How can a small protein grip a site where helix gives way to loops, and where oily side chains lie among charged groups and backbone amides? Covering the nonpolar parts is rewarding, but any polar group buried along the way needs a partner to replace its water. The target posing this problem is an HNH endonuclease family protein from Burkholderiales, possibly a single domain of it.

Target sequence: MQTRERIAIAQQFKCQRCGCAWMSWRDQVDHDVPLEQGGSNDDENLRLLCDDCHKAKTAGEARARAGCM

Starting 94-residue minibinder: SISAEQAKAKALEFLKEKLKELGVVDPEIEATVGLFSDNLYLVEFRIKAIDKSRPGKAKVDIIAIGAVKKSGNEMLTIFMYLDNKPYGSETFVN

Modelled complex:
């Protein structure tokens, strides 16, 4: 079973941040700790996020990198 | 293997049976099917219906998500949610 299938079924096709329905054609499997910050591809670091929650997380990470250190 | 439209039709048939089992009537169903993986279609249902078991709040807006196997025309699973909380029983179908 592909990682994407395994994660989505285990997390019941539900966004892990807001709890809304997760759709494969619009929503994301997200690295909780980004790979560029030392995160892994292990299942424990993978989360279903709806598109809105993913955008919010990504924007927050970008602001942190850009100089709000 | 089956088409996306066949997968949507199979998932819709299964959904209607589950809604009937839950006592949900007069469903107005919108369905969207997409390719999930090499092996699965995913079908999202947006349902406006009446749940007779909920006096005072019988009108419900349900989101259901089904995964359908491409190889066997089988429902793998369907999850249903009302207000982002589980609604009814979750099932796997082989």
């Amino acid at each position: 079973m592909q990682t994407r299938e395994r994660i989505a079924i285990a997390q019941q096709f539900k966004c892990q941040r807001c709890g809304c329905a997760w759709m494969s054609w619009r929503d994301q499997v997200d690295h909780d700790v980004p790979l560029e910050q030392g995160g892994s591809n292990d299942d424990e670091n993978l989360r279903l996020l709806c598109d809105d929650c993913h955008k919010a997380k990504t924007a927050g990470e970008a602001r942190a990198r850009a100089g709000c250190m | 293997s089956i088409s996306a439209e066949q997968a949507k039709a199979k998932a819709l048939e299964f959904l209607k049976e589950k809604l009937k089992e839950l006592g949900v009537v007069d469903p107005e169903i919108e369905a969207t099917v997409g390719l999930f993986s090499d092996n699965l279609y995913l079908v999202e249902f947006r349902i406006k219906a009446i749940d007779k078991s909920r006096p005072g709040k019988a009108k419900v807006d349900i989101i259901a998500i089904g995964a359908v196997k491409k190889s066997g025309n089988e429902m793998l699973t369907i999850f249903m949610y009302l207000d982002n909380k589980p609604y009814g029983s979750e099932t796997f179908v082989n």

All structures here are models, and computation alone decides whether a mutation increases, reduces or maintains binding. Each round mutates the parent sequence, the best binder so far.

Round 1. The starting binder has no reliable docking position, so its Pro86, in strand 5, has no known target partner. What does P86L do?

Prediction: Binding is computed to be about unchanged. The binder still does not settle, and the parent sequence stays.

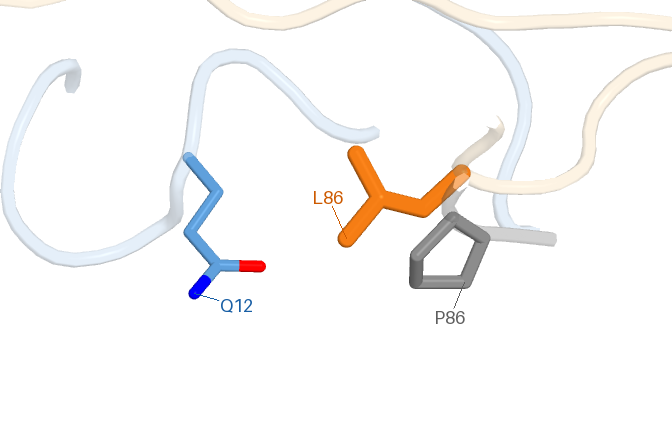
P86L near target Gln12, with the old side chain in gray, the new one in orange and target residues in blue. The close-ups each come from a single predicted structure, whose polar contacts are dashed; a bond that most other predictions lack is treated as absent in the text.

Round 2. Binder Gly66, in strand 3, likewise has no assignable contacts. What comes of adding a methyl group with G66A?

Prediction: The variant ties in silico and is dropped. Alanine generally suits strands better than glycine, but docking remains uncertain.

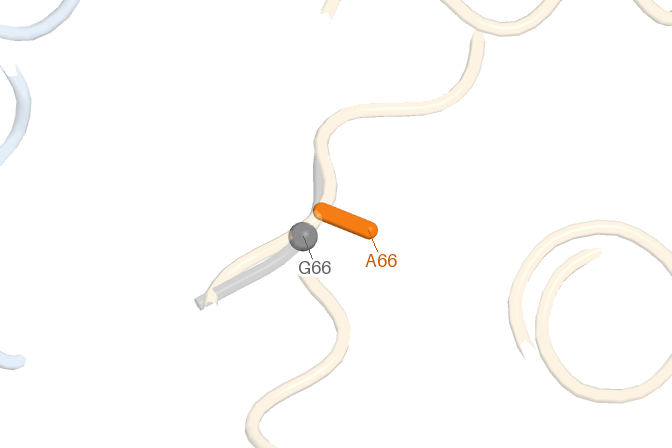
G66A, with no target residue close enough to draw.

Round 3. S37Y puts an aromatic ring on binder strand 1, where serine has no established partner. How does it fare?

Prediction: It is expected neither to help nor to hurt. No dependable complex emerges, and serine stays.

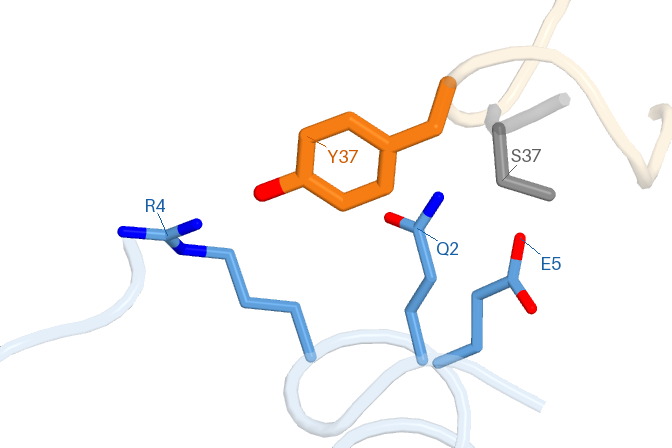
S37Y with target Gln2, Arg4 and Glu5.

Round 4. Binder Leu35, also in strand 1, has no defined contacts. What happens when L35I moves its branch point toward the backbone?

Prediction: Modelled binding stays level. The binder's placement is still unresolved, and the mutation is set aside.

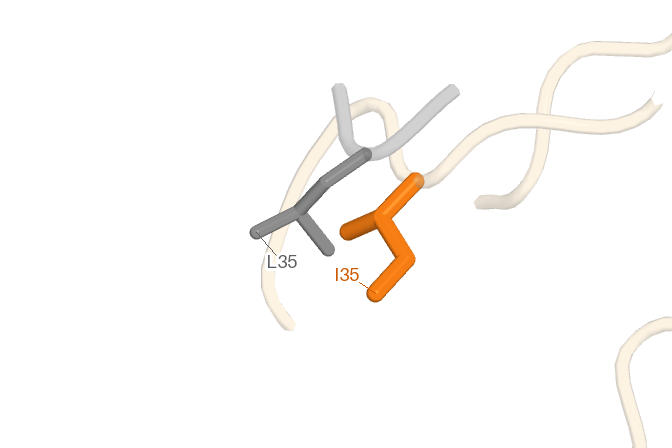
L35I, with no target residue in drawing range.

Round 5. What is the effect of N84Y, which enlarges a binder loop residue with no known target partner?

Prediction: The computation shows little difference. Tyrosine yields no trustworthy docking either, so asparagine remains.

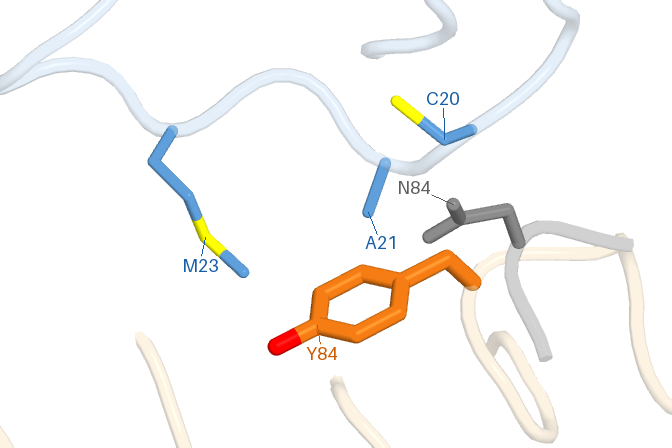
N84Y in superposed designs, with target Cys20, Ala21 and Met23.

Round 6. Binder Met80, in strand 4, has no contacts that can be assigned. What follows when M80K gives it a positive charge?

Prediction: M80K is predicted to boost binding greatly and enters the parent sequence. A well-defined complex appears, yet Lys80 has no consistent contact with the target, so contacts do not explain the gain. Strand side chains alternate direction, and binder Phe79 and Tyr81 both face the target. Lysine presumably points the other way and may favor a fold or orientation that presents those neighbors.

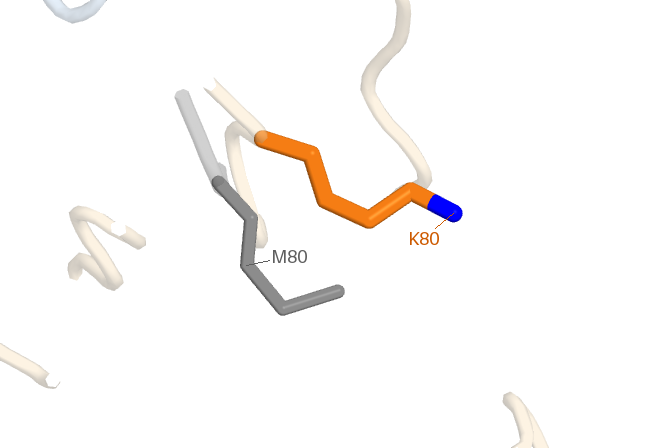
M80K in superposed designs, with no target residue near enough to show.

Round 7. Binder Phe79, in strand 4, rests against target Lys14, Cys20 and Ala21. What does the added hydroxyl of F79Y do?

Prediction: The variant underperforms badly in silico and is discarded. Tyr79 keeps Lys14 and Ala21 and hydrogen-bonds to the backbone of target Gln12 and Phe13, but loses Cys20. Binder Ile63 and Tyr81 also let go of Ala21, and binder Pro86 of Cys20. Accommodating the hydroxyl probably shifts the sheet, costing more than the new bonds repay.

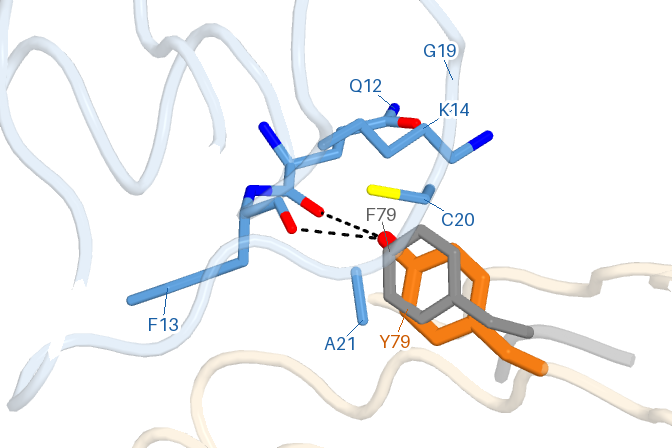
F79Y with target Gln12, Phe13, Lys14, Gly19, Cys20 and Ala21.

Round 8. Binder Thr91, in strand 5, both hydrogen-bonds to target Gln12 and lies against it. How does removing its methyl group through T91S play out?

Prediction: T91S is predicted to weaken binding sharply, so threonine stays. Reliable docking is lost even though serine retains a hydroxyl. The methyl may supply packing and hold that hydroxyl in place.

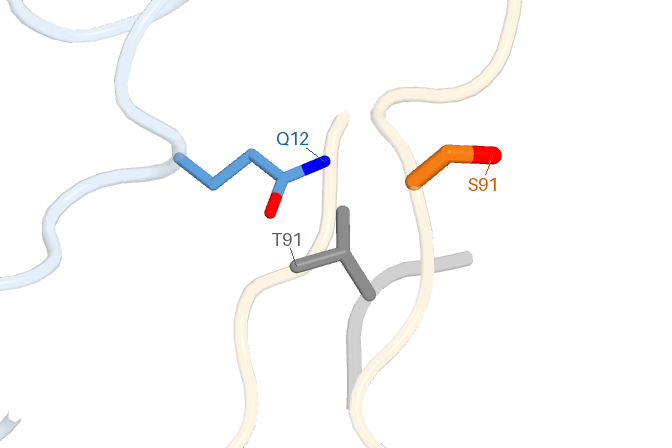
T91S in superposed designs, with target Gln12.

Round 9. Binder Ile65, in strand 3, touches the ring of target Phe13. What results from the polar substitution I65Q?

Prediction: It is computed to be unfavorable and is not kept. Gln65 still touches Phe13 and adds a hydrogen bond to the backbone of target Trp22. Binder Leu40 gains target Ile9, while binder Glu44 loses its packing against target Met23. Isoleucine's compact, beta-branched shape likely fits this spot better than a flexible chain.

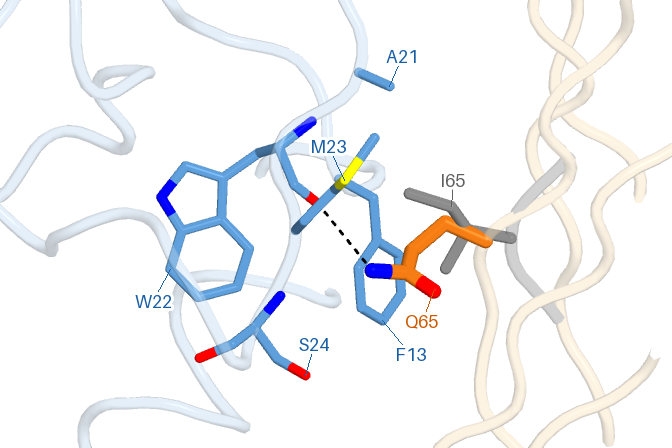
I65Q with target Phe13, Ala21, Trp22, Met23 and Ser24.

Round 10. Binder Ser89, in strand 5, forms a hydrogen bond with target Lys14. What does S89A do?

Prediction: Expect it to hurt considerably, leaving the parent sequence as it is. The model no longer places the binder with confidence. Alanine lacks only the hydroxyl, which suggests that the bond to Lys14 helps position this strand.

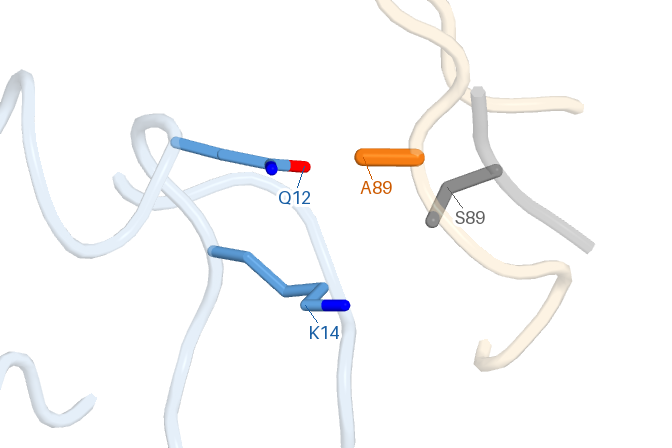
S89A with target Gln12 and Lys14.

Round 11. Binder Phe36, in strand 1, nestles among target Arg4, Glu5, Ala8, Phe13, Trp22 and Ser24. How does the larger ring of F36W fare?

Prediction: F36W is predicted to diminish binding severely and is rejected. No convincing complex remains. Hemmed in by helix and loop, the site probably has too little room for an indole.

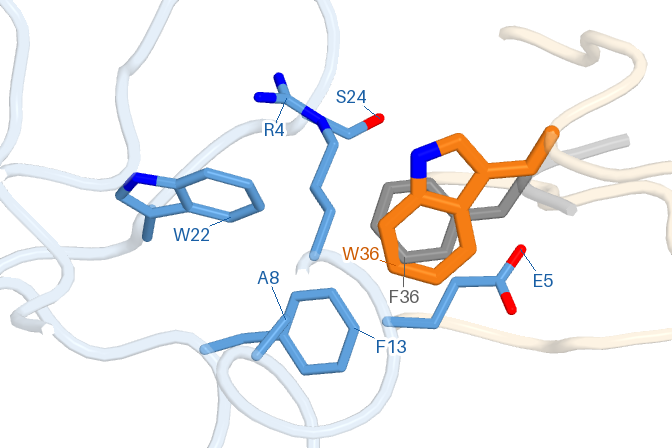
F36W with target Arg4, Glu5, Ala8, Phe13, Trp22 and Ser24.

Round 12. In the current parent sequence, binder Pro86 of strand 5 leans on target Cys20. What does P86L do in this setting?

Prediction: It outperforms in silico and joins M80K in the parent sequence. Leu86 keeps Cys20 and also reaches target Gly19. The longer nonpolar side chain plausibly covers more of this loop, and the restored backbone NH may suit the strand. The same mutation was neutral in round 1, perhaps because there was no settled interface to extend.

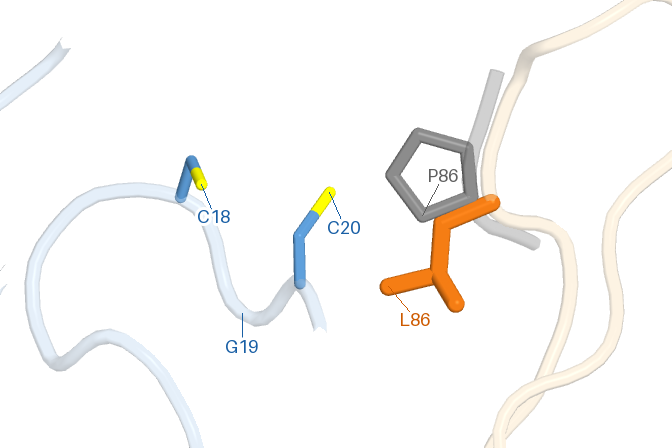
P86L with target Cys18, Gly19 and Cys20.

Round 13. Binder Asn73, in strand 4, makes no lasting contact with the target. What is the consequence of N73K?

Prediction: Binding is expected to hold steady, and asparagine is retained. Lys73 finds no regular partner either, so its charge probably stays in solvent.

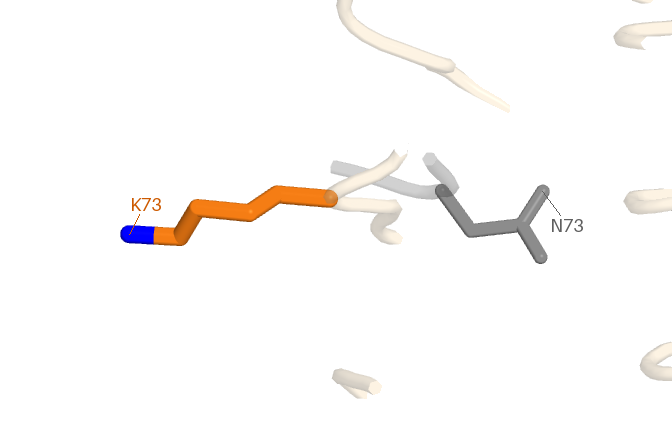
N73K, with no target residue close enough to appear.

Round 14. Binder Leu42, in strand 2, sits against target Phe13. What happens when L42R makes it longer and charged?

Prediction: The two are about even in silico, and leucine stays. Arg42 leaves Phe13 to touch and hydrogen-bond with target Ser24. Meanwhile binder Phe36 picks up Phe13, and binder Ser37 gains packing against target Glu5. These gains seem to offset the lost contact.

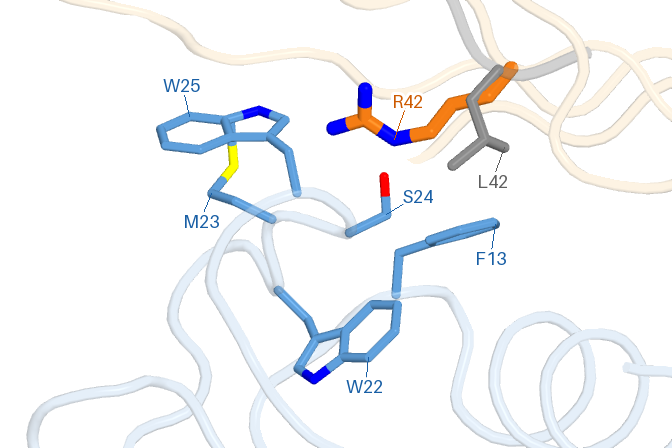
L42R with target Phe13, Trp22, Met23, Ser24 and Trp25.

Round 15. Binder Ile65 still contacts target Phe13 from strand 3. What does I65L, a swap between isomers, do?

Prediction: The swap is computed to be strongly unfavorable and is dropped. Docking becomes uncertain although size and hydrophobicity are preserved. Together with round 9, this points to shape, since both leucine and glutamine lack the beta branch that suits a strand.

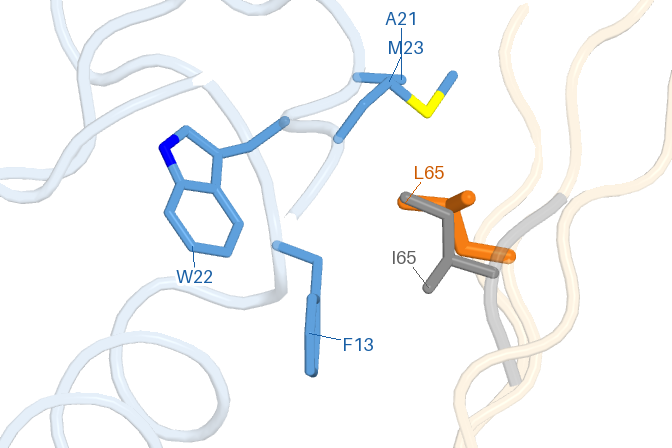
I65L with target Phe13, Ala21, Trp22 and Met23.

Round 16. Binder Tyr81, in strand 4, lies against target Cys20 and hydrogen-bonds to the backbone of target Ala21. What comes of Y81L?

Prediction: A large loss of binding is predicted, so tyrosine remains. The binder has no dependable placement. Leucine removes both ring and hydroxyl, and either or both could account for the loss.

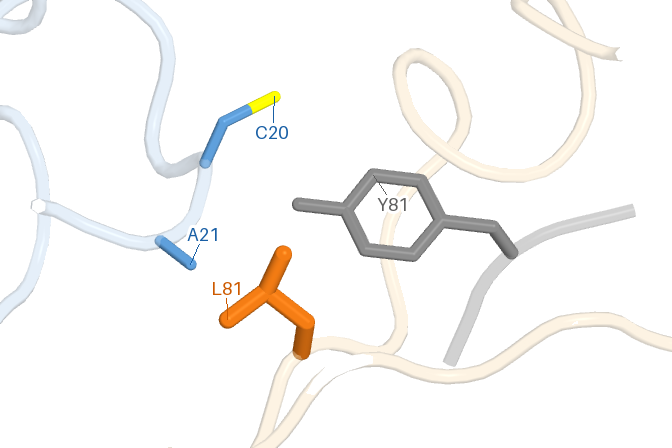
Y81L in superposed designs, with target Cys20 and Ala21.

Round 17. Binder Phe79 still spans target Lys14, Cys20 and Ala21 from strand 4. How does the smaller side chain of F79V perform?

Prediction: Computed binding is roughly preserved, and phenylalanine is kept. Val79 touches only Ala21. Binder Phe36 gains target Phe13, and binder Met75 loses target Gln12. Alongside round 7, this suggests that the position accepts a smaller nonpolar group more readily than a longer one with a polar tip.

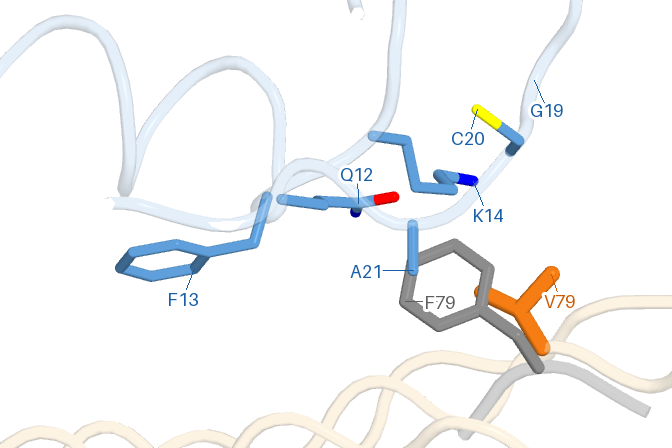
F79V with target Gln12, Phe13, Lys14, Gly19, Cys20 and Ala21.

The best design overall carries M80K and P86L. It far outperforms the starting binder in silico and has a confidently modelled interface.

Final sequence: SISAEQAKAKALEFLKEKLKELGVVDPEIEATVGLFSDNLYLVEFRIKAIDKSRPGKAKVDIIAIGAVKKSGNEMLTIFKYLDNKLYGSETFVN

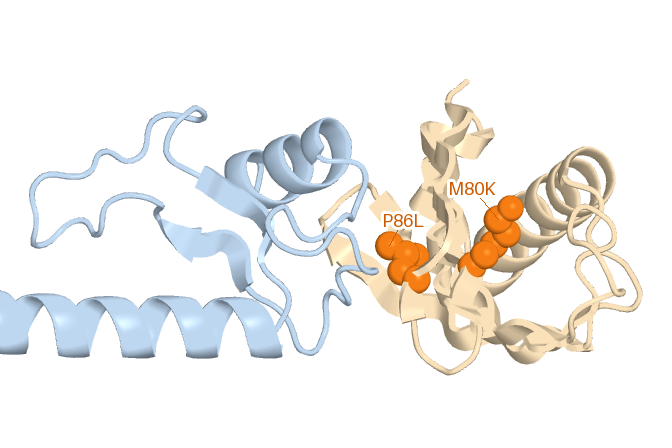
The whole final complex, with the target in pale blue, the binder in pale orange and the mutated side chains as orange spheres.

For this target, the predictions favor a binder sheet with a closely fitted nonpolar center. Binder Phe36 sits between the target's helix and its Trp22 and Ser24, while binder Leu42, Ile65, Ala67 and Met75 gather around target Phe13. Binder Ile63, Phe79, Tyr81 and Leu86 cover the target loop from Gly19 to Met23. Among the residues tried, phenylalanine is preferred at 36, isoleucine at 65 and leucine at 86. Position 79 takes phenylalanine or valine, 42 tolerates arginine, and lysine is favored at 80 despite making no steady contact.

Around that center, the models favor well-placed hydroxyls: binder Tyr81 to the target's Ala21 backbone, Ser89 to target Lys14 and Thr91 to target Gln12. Hydrogen bonds from binder Ser37, Glu44 and Thr77 are also modelled, though their importance is not isolated here. The predictions argue against enlarging position 36, reshaping 65, adding a hydroxyl at 79, or trimming 81, 89 or 91. At this site, a new hydrogen bond is not expected to pay when it disturbs the surrounding fit.